# Mutating an antibody Fv against SAUSA300_0842

The target is the UPF0349 protein SAUSA300_0842 from Staphylococcus aureus.

Target sequence: MNPIVEFCLSNMAKGGDYVFNQLENDPDVDVLEYGCLTHCGICSAGLYALVNGDIVEGDSPEELLQNIYAHIKETWIF

Starting Fv, with heavy and light chains each numbered sequentially: VH: QVQLVQSGAEVKKPGASVKVSCKAFGYTFTSNPIHWVRQAPGQGLEWVGWIIPKKGSPNYAQKFQGRVTMTRDTSISTAYMELSRLRSDDTAVYYCARNGSYERALDIWGQGTMVTVSS VL: DIQMTQSPSSVSASVGDRVTIACRASESVGSDVNWYQQRPGKAPQLLIYAASTLQSGVPSRFSGSGSGTDFTLTINSLQPEDFATYYCQQADVYPYTFGGGTKLEIK

Folding the sequences together gives this model.
Amino acid sequence: MNPIVEFCLSNMAKGGDYVFNQLENDPDVDVLEYGCLTHCGICSAGLYALVNGDIVEGDSPEELLQNIYAHIKETWIF
Amino acid sequence: QVQLVQSGAEVKKPGASVKVSCKAFGYTFTSNPIHWVRQAPGQGLEWVGWIIPKKGSPNYAQKFQGRVTMTRDTSISTAYMELSRLRSDDTAVYYCARNGSYERALDIWGQGTMVTVSS
Amino acid sequence: DIQMTQSPSSVSASVGDRVTIACRASESVGSDVNWYQQRPGKAPQLLIYAASTLQSGVPSRFSGSGSGTDFTLTINSLQPEDFATYYCQQADVYPYTFGGGTKLEIK
Repeated sequence: MNPIVEFCLSNMAKGGDYVFNQLENDPDVDVLEYGCLTHCGICSAGLYALVNGDIVEGDSPEELLQNIYAHIKETWIF
Repeated sequence: QVQLVQSGAEVKKPGASVKVSCKAFGYTFTSNPIHWVRQAPGQGLEWVGWIIPKKGSPNYAQKFQGRVTMTRDTSISTAYMELSRLRSDDTAVYYCARNGSYERALDIWGQGTMVTVSS
Repeated sequence: DIQMTQSPSSVSASVGDRVTIACRASESVGSDVNWYQQRPGKAPQLLIYAASTLQSGVPSRFSGSGSGTDFTLTINSLQPEDFATYYCQQADVYPYTFGGGTKLEIK
């Protein structure tokens, strides 16, 4: 079972698109985009994604990507 | 206009396999996950698994792990579910359903495929 | 996996009645609950997503509420076409899981 990383449209505009594109190239990770992920409070604060429903944040696109992979390594069996 | 059309009803003996198809119309097939959900006669809905068509990555409910295979052919916008080593309690209507693009919901469902497993 | 417990399992009601169906998640799912209607012999159809948002084309007599673990579907002024089975479903984490269903029958 691949880990699933989900982005909202507003996060894509804030640099989430870089992270999305990097993950899209990884065959061991699934990535999806939605118009709304129902986490609007976090959207105003910064950059985030959901990793199988868990909130993962970063201060930059590069940091978010690192934090996503760290979260997967800690919690997911490939 | 958006729809999912499934293959016809199947009758199988225990121990056989069945492969159900689900053809997508009216949207970009690779944009949305396809779920498979079954319903035994008179029973509720049971999630079997899903496939993300872009990478062909399936995810299965633990109950079906080892017996189910989900695939797709992007050239004909079609998803498949194959269930092996059939038992009588696999008798059900098998639905495919699309995960929506805006929200995490199953917004479009196929018409269902009845699979009957009997001796 | 998150378990969804739906109640009642069946209800008998008359046209014009108000009906409320409950759904409880085994752990918090935020607002990520969907409701489906299934008429006899037909595929399920999406009614409500994100706990309270009506899908396009769904009559306003349907409403949803709740967050966290407790959710309800309400049908005001029941119509003949509303006699069906209703399912809740959590969409917070994969795998998606469904409630056991509520069959709404004509009295």

All structures and binding outcomes here are computed predictions, not measurements.

## 1. Heavy P33V + light V33L + light V93S

Heavy P33 rests against target L32, light V93 grazes target N52 and G53, and light V33 has no steady contact. With these mutations, binding is likely to be comparable, so the starting design remains the template, the design on which mutants are built. The mutant's pose is too uncertain to explain why.

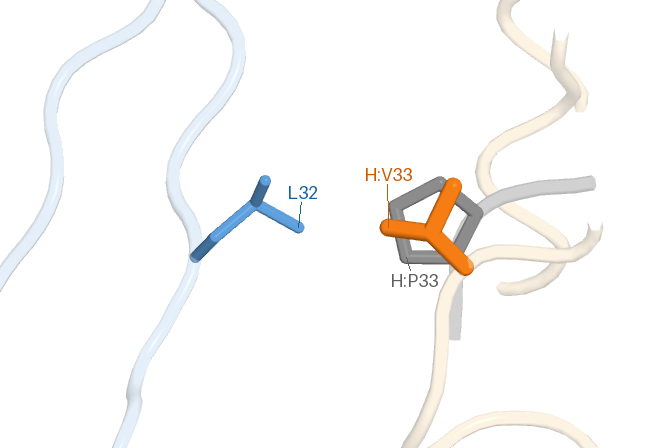
Heavy P33V beside target L32, with the old side chain gray, the new one orange and the target blue. Here and below, any dashes link polar atoms that lie close in one sampled model; a bond that most other predictions lack is treated as absent in the text.

## 2. Heavy S31N + heavy S57T

Heavy S57 hydrogen-bonds to target N2 and D30, while heavy S31 makes no lasting contact. The pair is predicted to be neutral and is not kept. Threonine retains the bond to D30 and packs against target M1, N2 and D30, so its hydroxyl probably stands in for serine's.

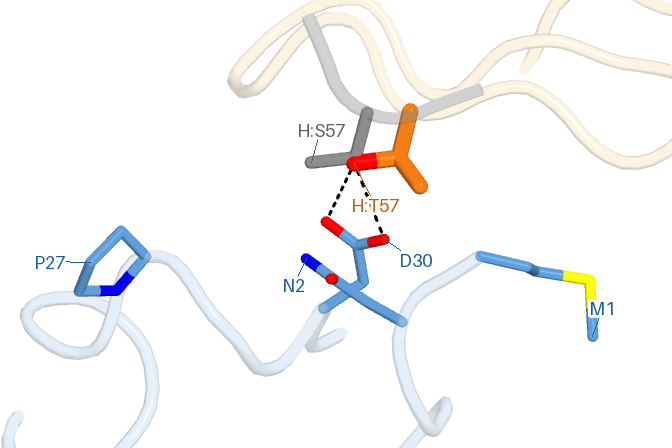
Heavy S57T with target M1, N2, P27 and D30.

## 3. Heavy N59L + light A50F

Heavy N59 lies against target M1, and light A50 just reaches target T38. Compared with the template, this mutant shows a predicted loss of affinity. No reliable pose emerges, so either hydrophobic replacement could be responsible.

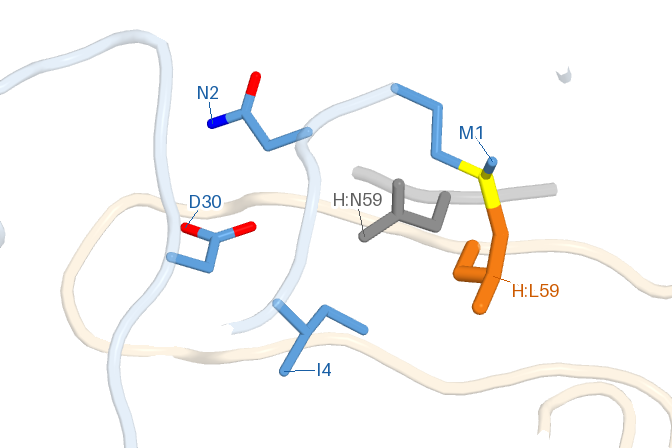
Heavy N59L with target M1, N2, I4 and D30.

## 4. Heavy N99D + heavy E103A

In CDR-H3, heavy N99 hydrogen-bonds to target Y34, which heavy E103 only brushes. Predicted affinity improves slightly, and this mutant becomes the template. Heavy D99 keeps the bond and adds packing against Y34, while heavy A103 skims target Y34 and C36. A carboxylate is a good acceptor for a tyrosine hydroxyl, which may help, but neither mutation is tested alone.

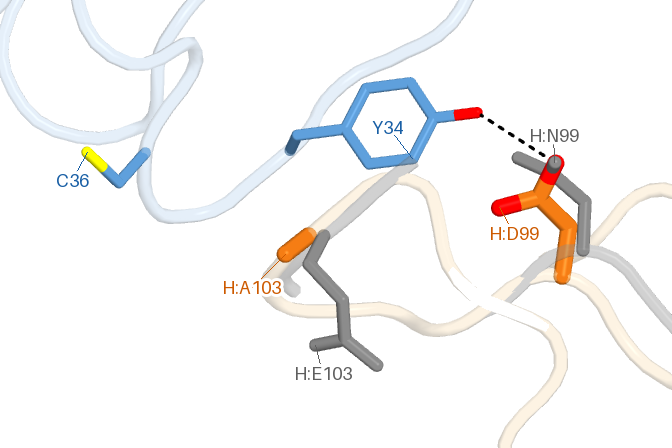
Heavy N99D + heavy E103A with target Y34 and C36.

## 5. Heavy W50Q + heavy D99Y

Heavy W50 covers target I4 and L32, and heavy D99 bonds to target Y34. If both are replaced, binding is likely to be poorer. The pose is unresolved, but polar glutamine would plausibly cover these two aliphatic strand residues less well than tryptophan. The new tyrosine may also contribute.

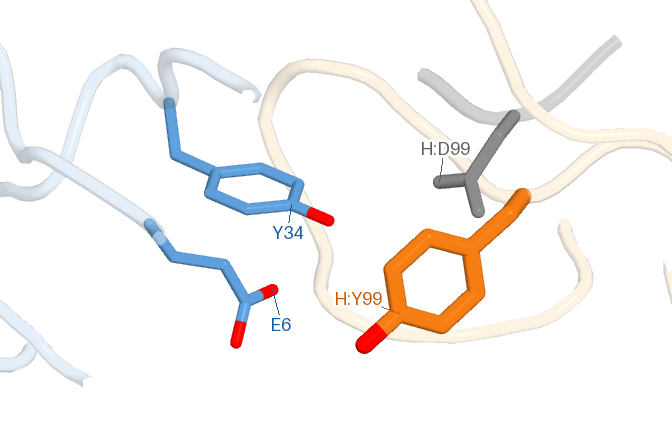
Heavy D99Y with target E6 and Y34.

## 6. Heavy K55A + heavy D99W

Heavy K55 hydrogen-bonds to the backbone of target L23, E24, D26 and V29 and forms a salt bridge with E24. Heavy D99 engages target Y34. The pair is predicted to be neutral, and the template stands.

Alanine merely grazes target D30, while tryptophan still bonds to and packs against Y34. The pose shifts: heavy Y102 loses its backbone bonds to target G35 and C36, and light D92 nears the like-charged target D54. New packing of heavy R104 against target L50 and light V93 against target N52 may compensate.

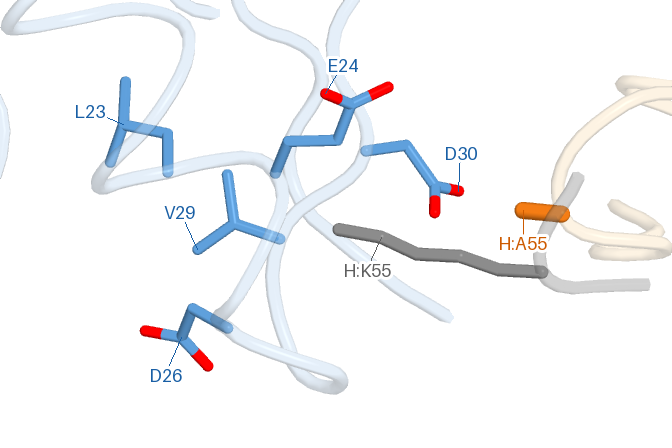
Heavy K55A with target L23, E24, D26, V29 and D30.

## 7. Heavy S57T + heavy R104P

Heavy S57 bonds to target D30, while heavy R104 forms a salt bridge with target E6 and leans on target Y34. Relative to the template, modelled affinity falls, and no dependable pose is found. Since S57T is tolerated in mutant 2, suspicion falls on proline, which removes the charge and constrains the loop.

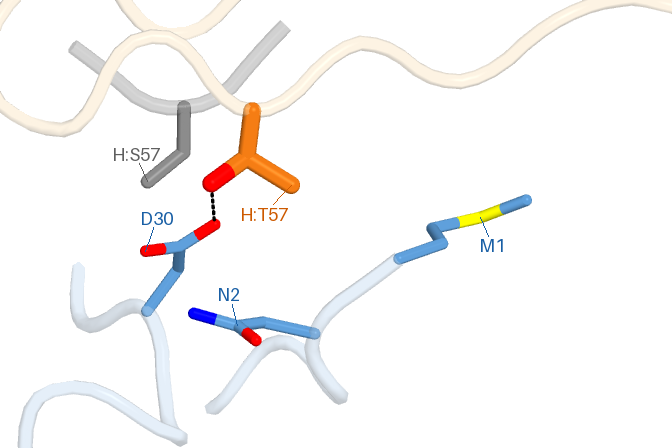
Heavy S57T with target M1, N2 and D30.

## 8. Heavy Y102K + light D32N

Heavy Y102 packs against target G35 and C36 and pairs with them backbone to backbone. Light D32 brushes target T38. Predicted affinity is maintained, and the template is unchanged. Lysine loses those contacts, but light N32 hydrogen-bonds to T38, possibly offsetting the loss. Packing against target M1 passes from heavy N59 to heavy P58 and Y60.

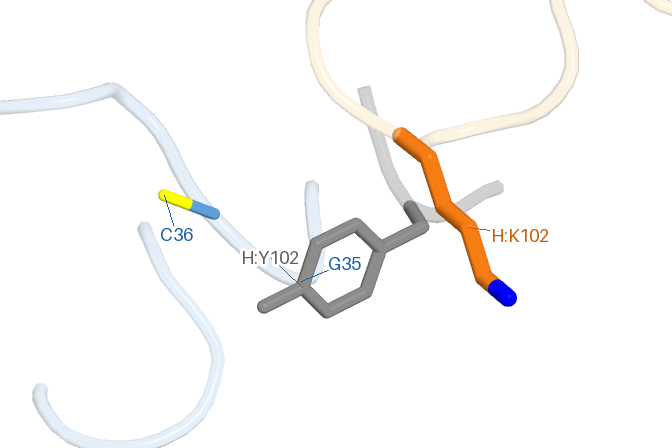
Heavy Y102K with target G35 and C36.

## 9. Heavy K54N + heavy R104L + light A50N

Heavy K54 and R104 form salt bridges with target E24 and E6 respectively, and light A50 grazes target T38. With all three replaced, binding is likely to be far poorer. The mutant cannot be placed reliably, but removing the positive partners of two glutamates is a plausible cause.

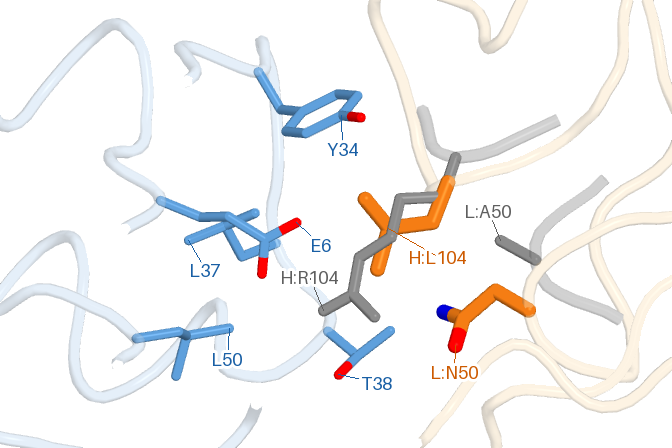
Heavy R104L + light A50N with target E6, Y34, L37, T38 and L50.

## 10. Heavy Y102F + light V33L

Heavy Y102 lies along target G35 and C36, whereas light V33 has no regular target partner. These mutations are predicted to be neutral and are not kept. Phenylalanine preserves the packing and backbone bonds, suggesting that the hydroxyl is dispensable. Heavy I52 replaces light Y94 against target I4, and light S31 meets target T38.

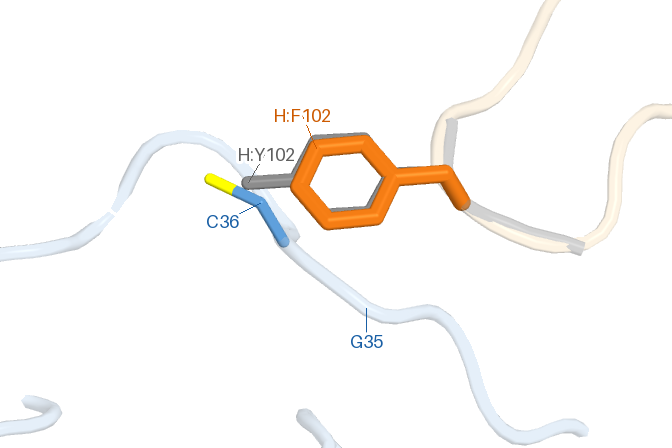
Heavy Y102F with target G35 and C36.

## 11. Heavy S101Y + heavy A103V

Heavy S101 shares a backbone hydrogen bond with target G35, and heavy A103 skims target Y34 and C36. Against the template, computed affinity is essentially unchanged, and neither mutation is adopted. The same contacts persist, so the added bulk apparently finds nothing more to grip.

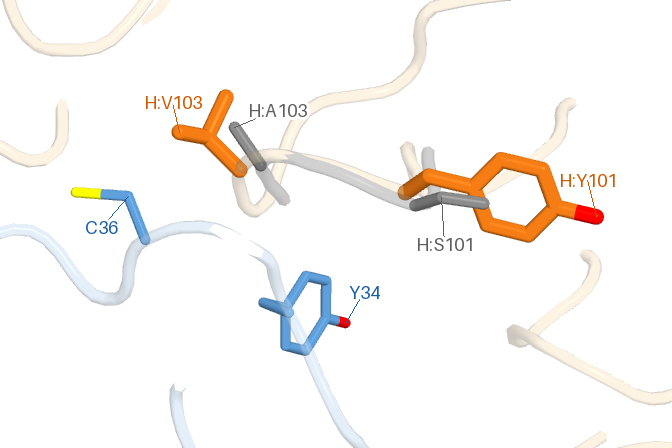
Heavy S101Y + heavy A103V with target Y34 and C36.

## 12. Heavy N59D + heavy S101M

Heavy N59 touches target M1, and heavy S101 bonds to target G35. Expected affinity holds level, and the template stays. Both contacts survive, the latter presumably because it uses only main-chain atoms. Heavy I52 again takes over target I4 from light Y94, and heavy K55 stops packing against target E24.

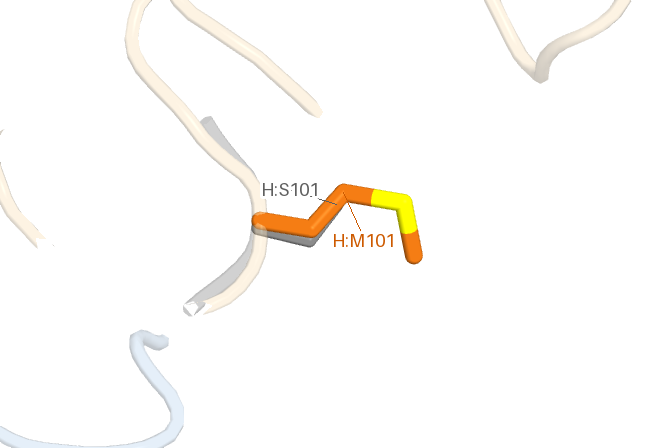
Heavy S101M, with no target residue near enough to draw.

## 13. Heavy S57P + heavy R104P

Heavy S57 bonds to target D30, and heavy R104 engages target E6 and Y34. If both become proline, binding is likely to be poorer. There is no trustworthy pose, but proline offers neither hydroxyl nor charge, and the result echoes mutant 7.

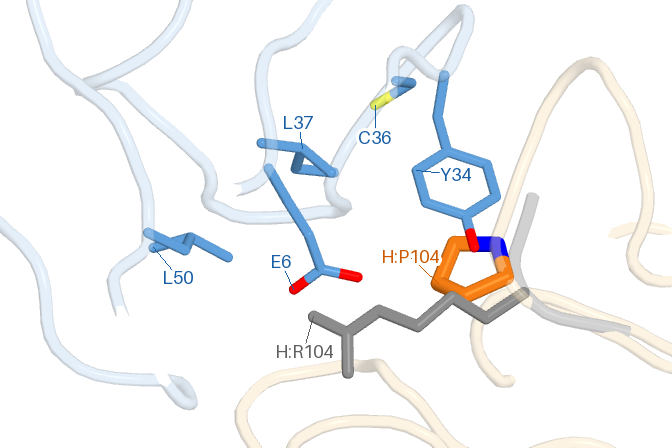
Heavy R104P with target E6, Y34, C36, L37 and L50.

## 14. Heavy P53T + heavy L106I + light S31L

None of the three original residues touches the target consistently. Together the mutations are predicted to be beneficial, and this mutant becomes the template.

Light L31 now packs against target T38, and heavy I52 gains target I4, although heavy S101 loses its bond to target G35. Leucine's longer nonpolar reach may suit the threonine methyl group. Heavy T53 and I106 still make no steady contact, but could contribute by reshaping their loops.

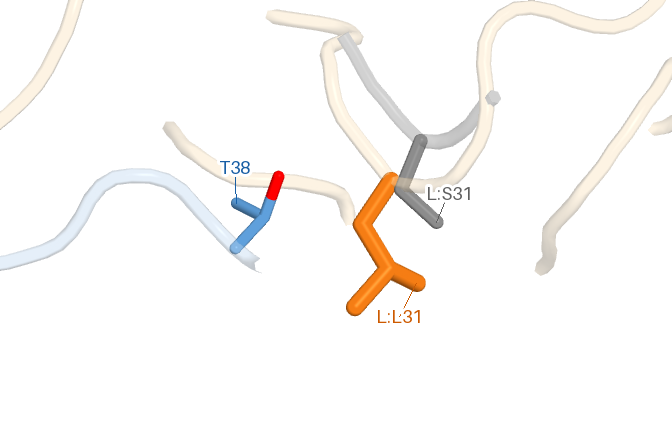
Light S31L with target T38.

## 15. Heavy A105S + light Y94M

Heavy A105 has no stable contact, and light Y94 now only grazes target I4. Compared with the template, the mutant shows a predicted gain in affinity and replaces it.

Neither new side chain adds a contact. Heavy S101 regains its bond to target G35, while heavy W50 releases target I4 and heavy N59 releases target M1. These exchanges do not clearly explain the gain.

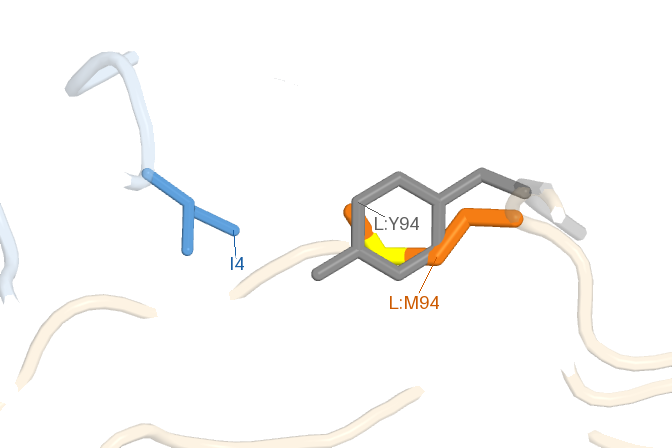
Light Y94M with target I4.

## 16. Heavy K54R + heavy K55N + heavy Y102H

Heavy K54 pairs with target E24, heavy K55 bonds to the nearby target backbone, and heavy Y102 pairs with target G35 and C36. Predicted affinity worsens greatly.

Arginine keeps the salt bridge and adds a bond to the backbone of target V31. Asparagine trades lysine's backbone bonds for a bond to target D30. Histidine makes only glancing contact, though heavy A103 picks up a backbone bond to C36. Packing against target I4 and Y34 also diminishes. Mutant 6 survives similar losses at heavy 55 and 102, so the difference may lie in its compensating contacts.

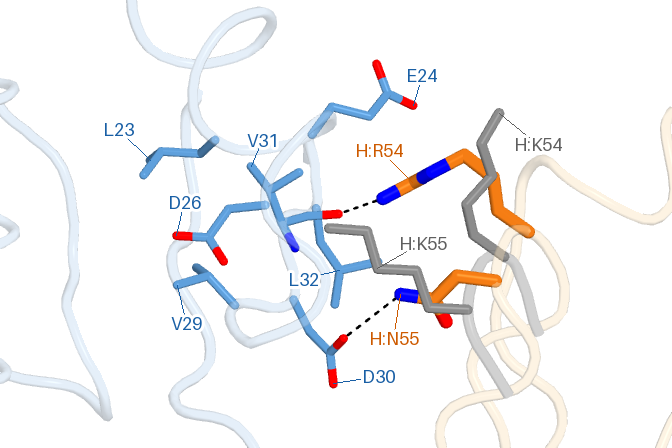
Heavy K54R + heavy K55N with target L23, E24, D26, V29, D30 and V31.

## 17. Heavy S101R + heavy Y102V + heavy R104F

Heavy S101 and Y102 bond to the target backbone at G35, Y102 also at C36, and heavy R104 engages target E6 and Y34. With these mutations, binding is likely to be far poorer. The pose is uncertain. Losing the partner of E6 fits every R104 mutant, although the other two changes may add to the damage.

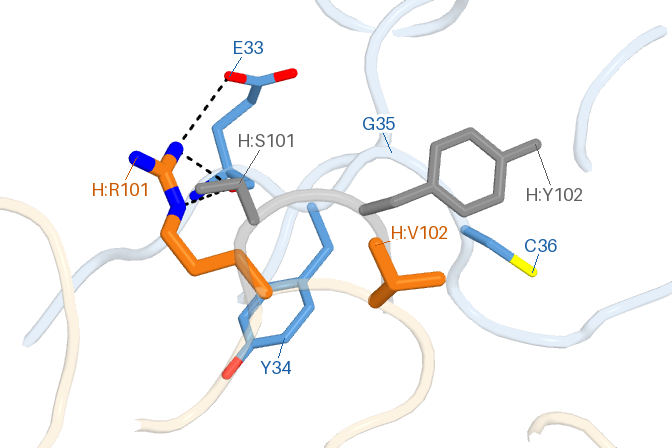
Heavy S101R + heavy Y102V with target E33, Y34, G35 and C36.

## The final design and what the target wants

The best design is mutant 15, carrying heavy P53T + N99D + E103A + A105S + L106I and light S31L + Y94M. It is predicted to bind far better than the starting Fv, with moderate confidence in its modelled interface.

Final sequence: VH: QVQLVQSGAEVKKPGASVKVSCKAFGYTFTSNPIHWVRQAPGQGLEWVGWIITKKGSPNYAQKFQGRVTMTRDTSISTAYMELSRLRSDDTAVYYCARDGSYARSIDIWGQGTMVTVSS VL: DIQMTQSPSSVSASVGDRVTIACRASESVGLDVNWYQQRPGKAPQLLIYAASTLQSGVPSRFSGSGSGTDFTLTINSLQPEDFATYYCQQADVMPYTFGGGTKLEIK

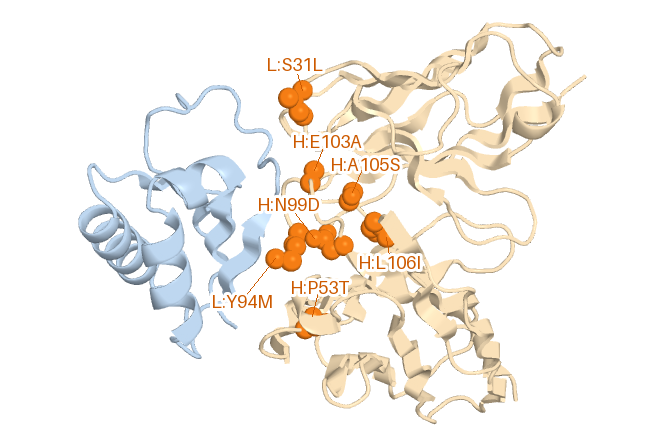
The final complex, with the target pale blue, the binder pale orange and the mutated side chains as orange spheres.

The predictions favor positive side chains facing the target's glutamates: heavy R104 at E6 and heavy K54 at E24, with heavy K55 reaching the nearby target backbone. They favor nonpolar cover from heavy P33, W50 and I52 over target L32, with I52 extending to target I4. A small hydroxyl residue at heavy 57 suits target D30, and a hydrogen-bonding residue at heavy 99 suits target Y34. Light L31 and D32 supply packing and a hydrogen bond at target T38.

Heavy 101 and 102 hold the target's G35 and C36 loop through their backbones. Serine, tyrosine and methionine all serve at 101, while tyrosine or phenylalanine preserves the pairing at 102.

The predictions most consistently disfavor replacing heavy R104, and also caution against giving up heavy W50 or changing heavy K54, K55 and Y102 together. Because every mutant combines mutations, these preferences for individual positions remain inferences.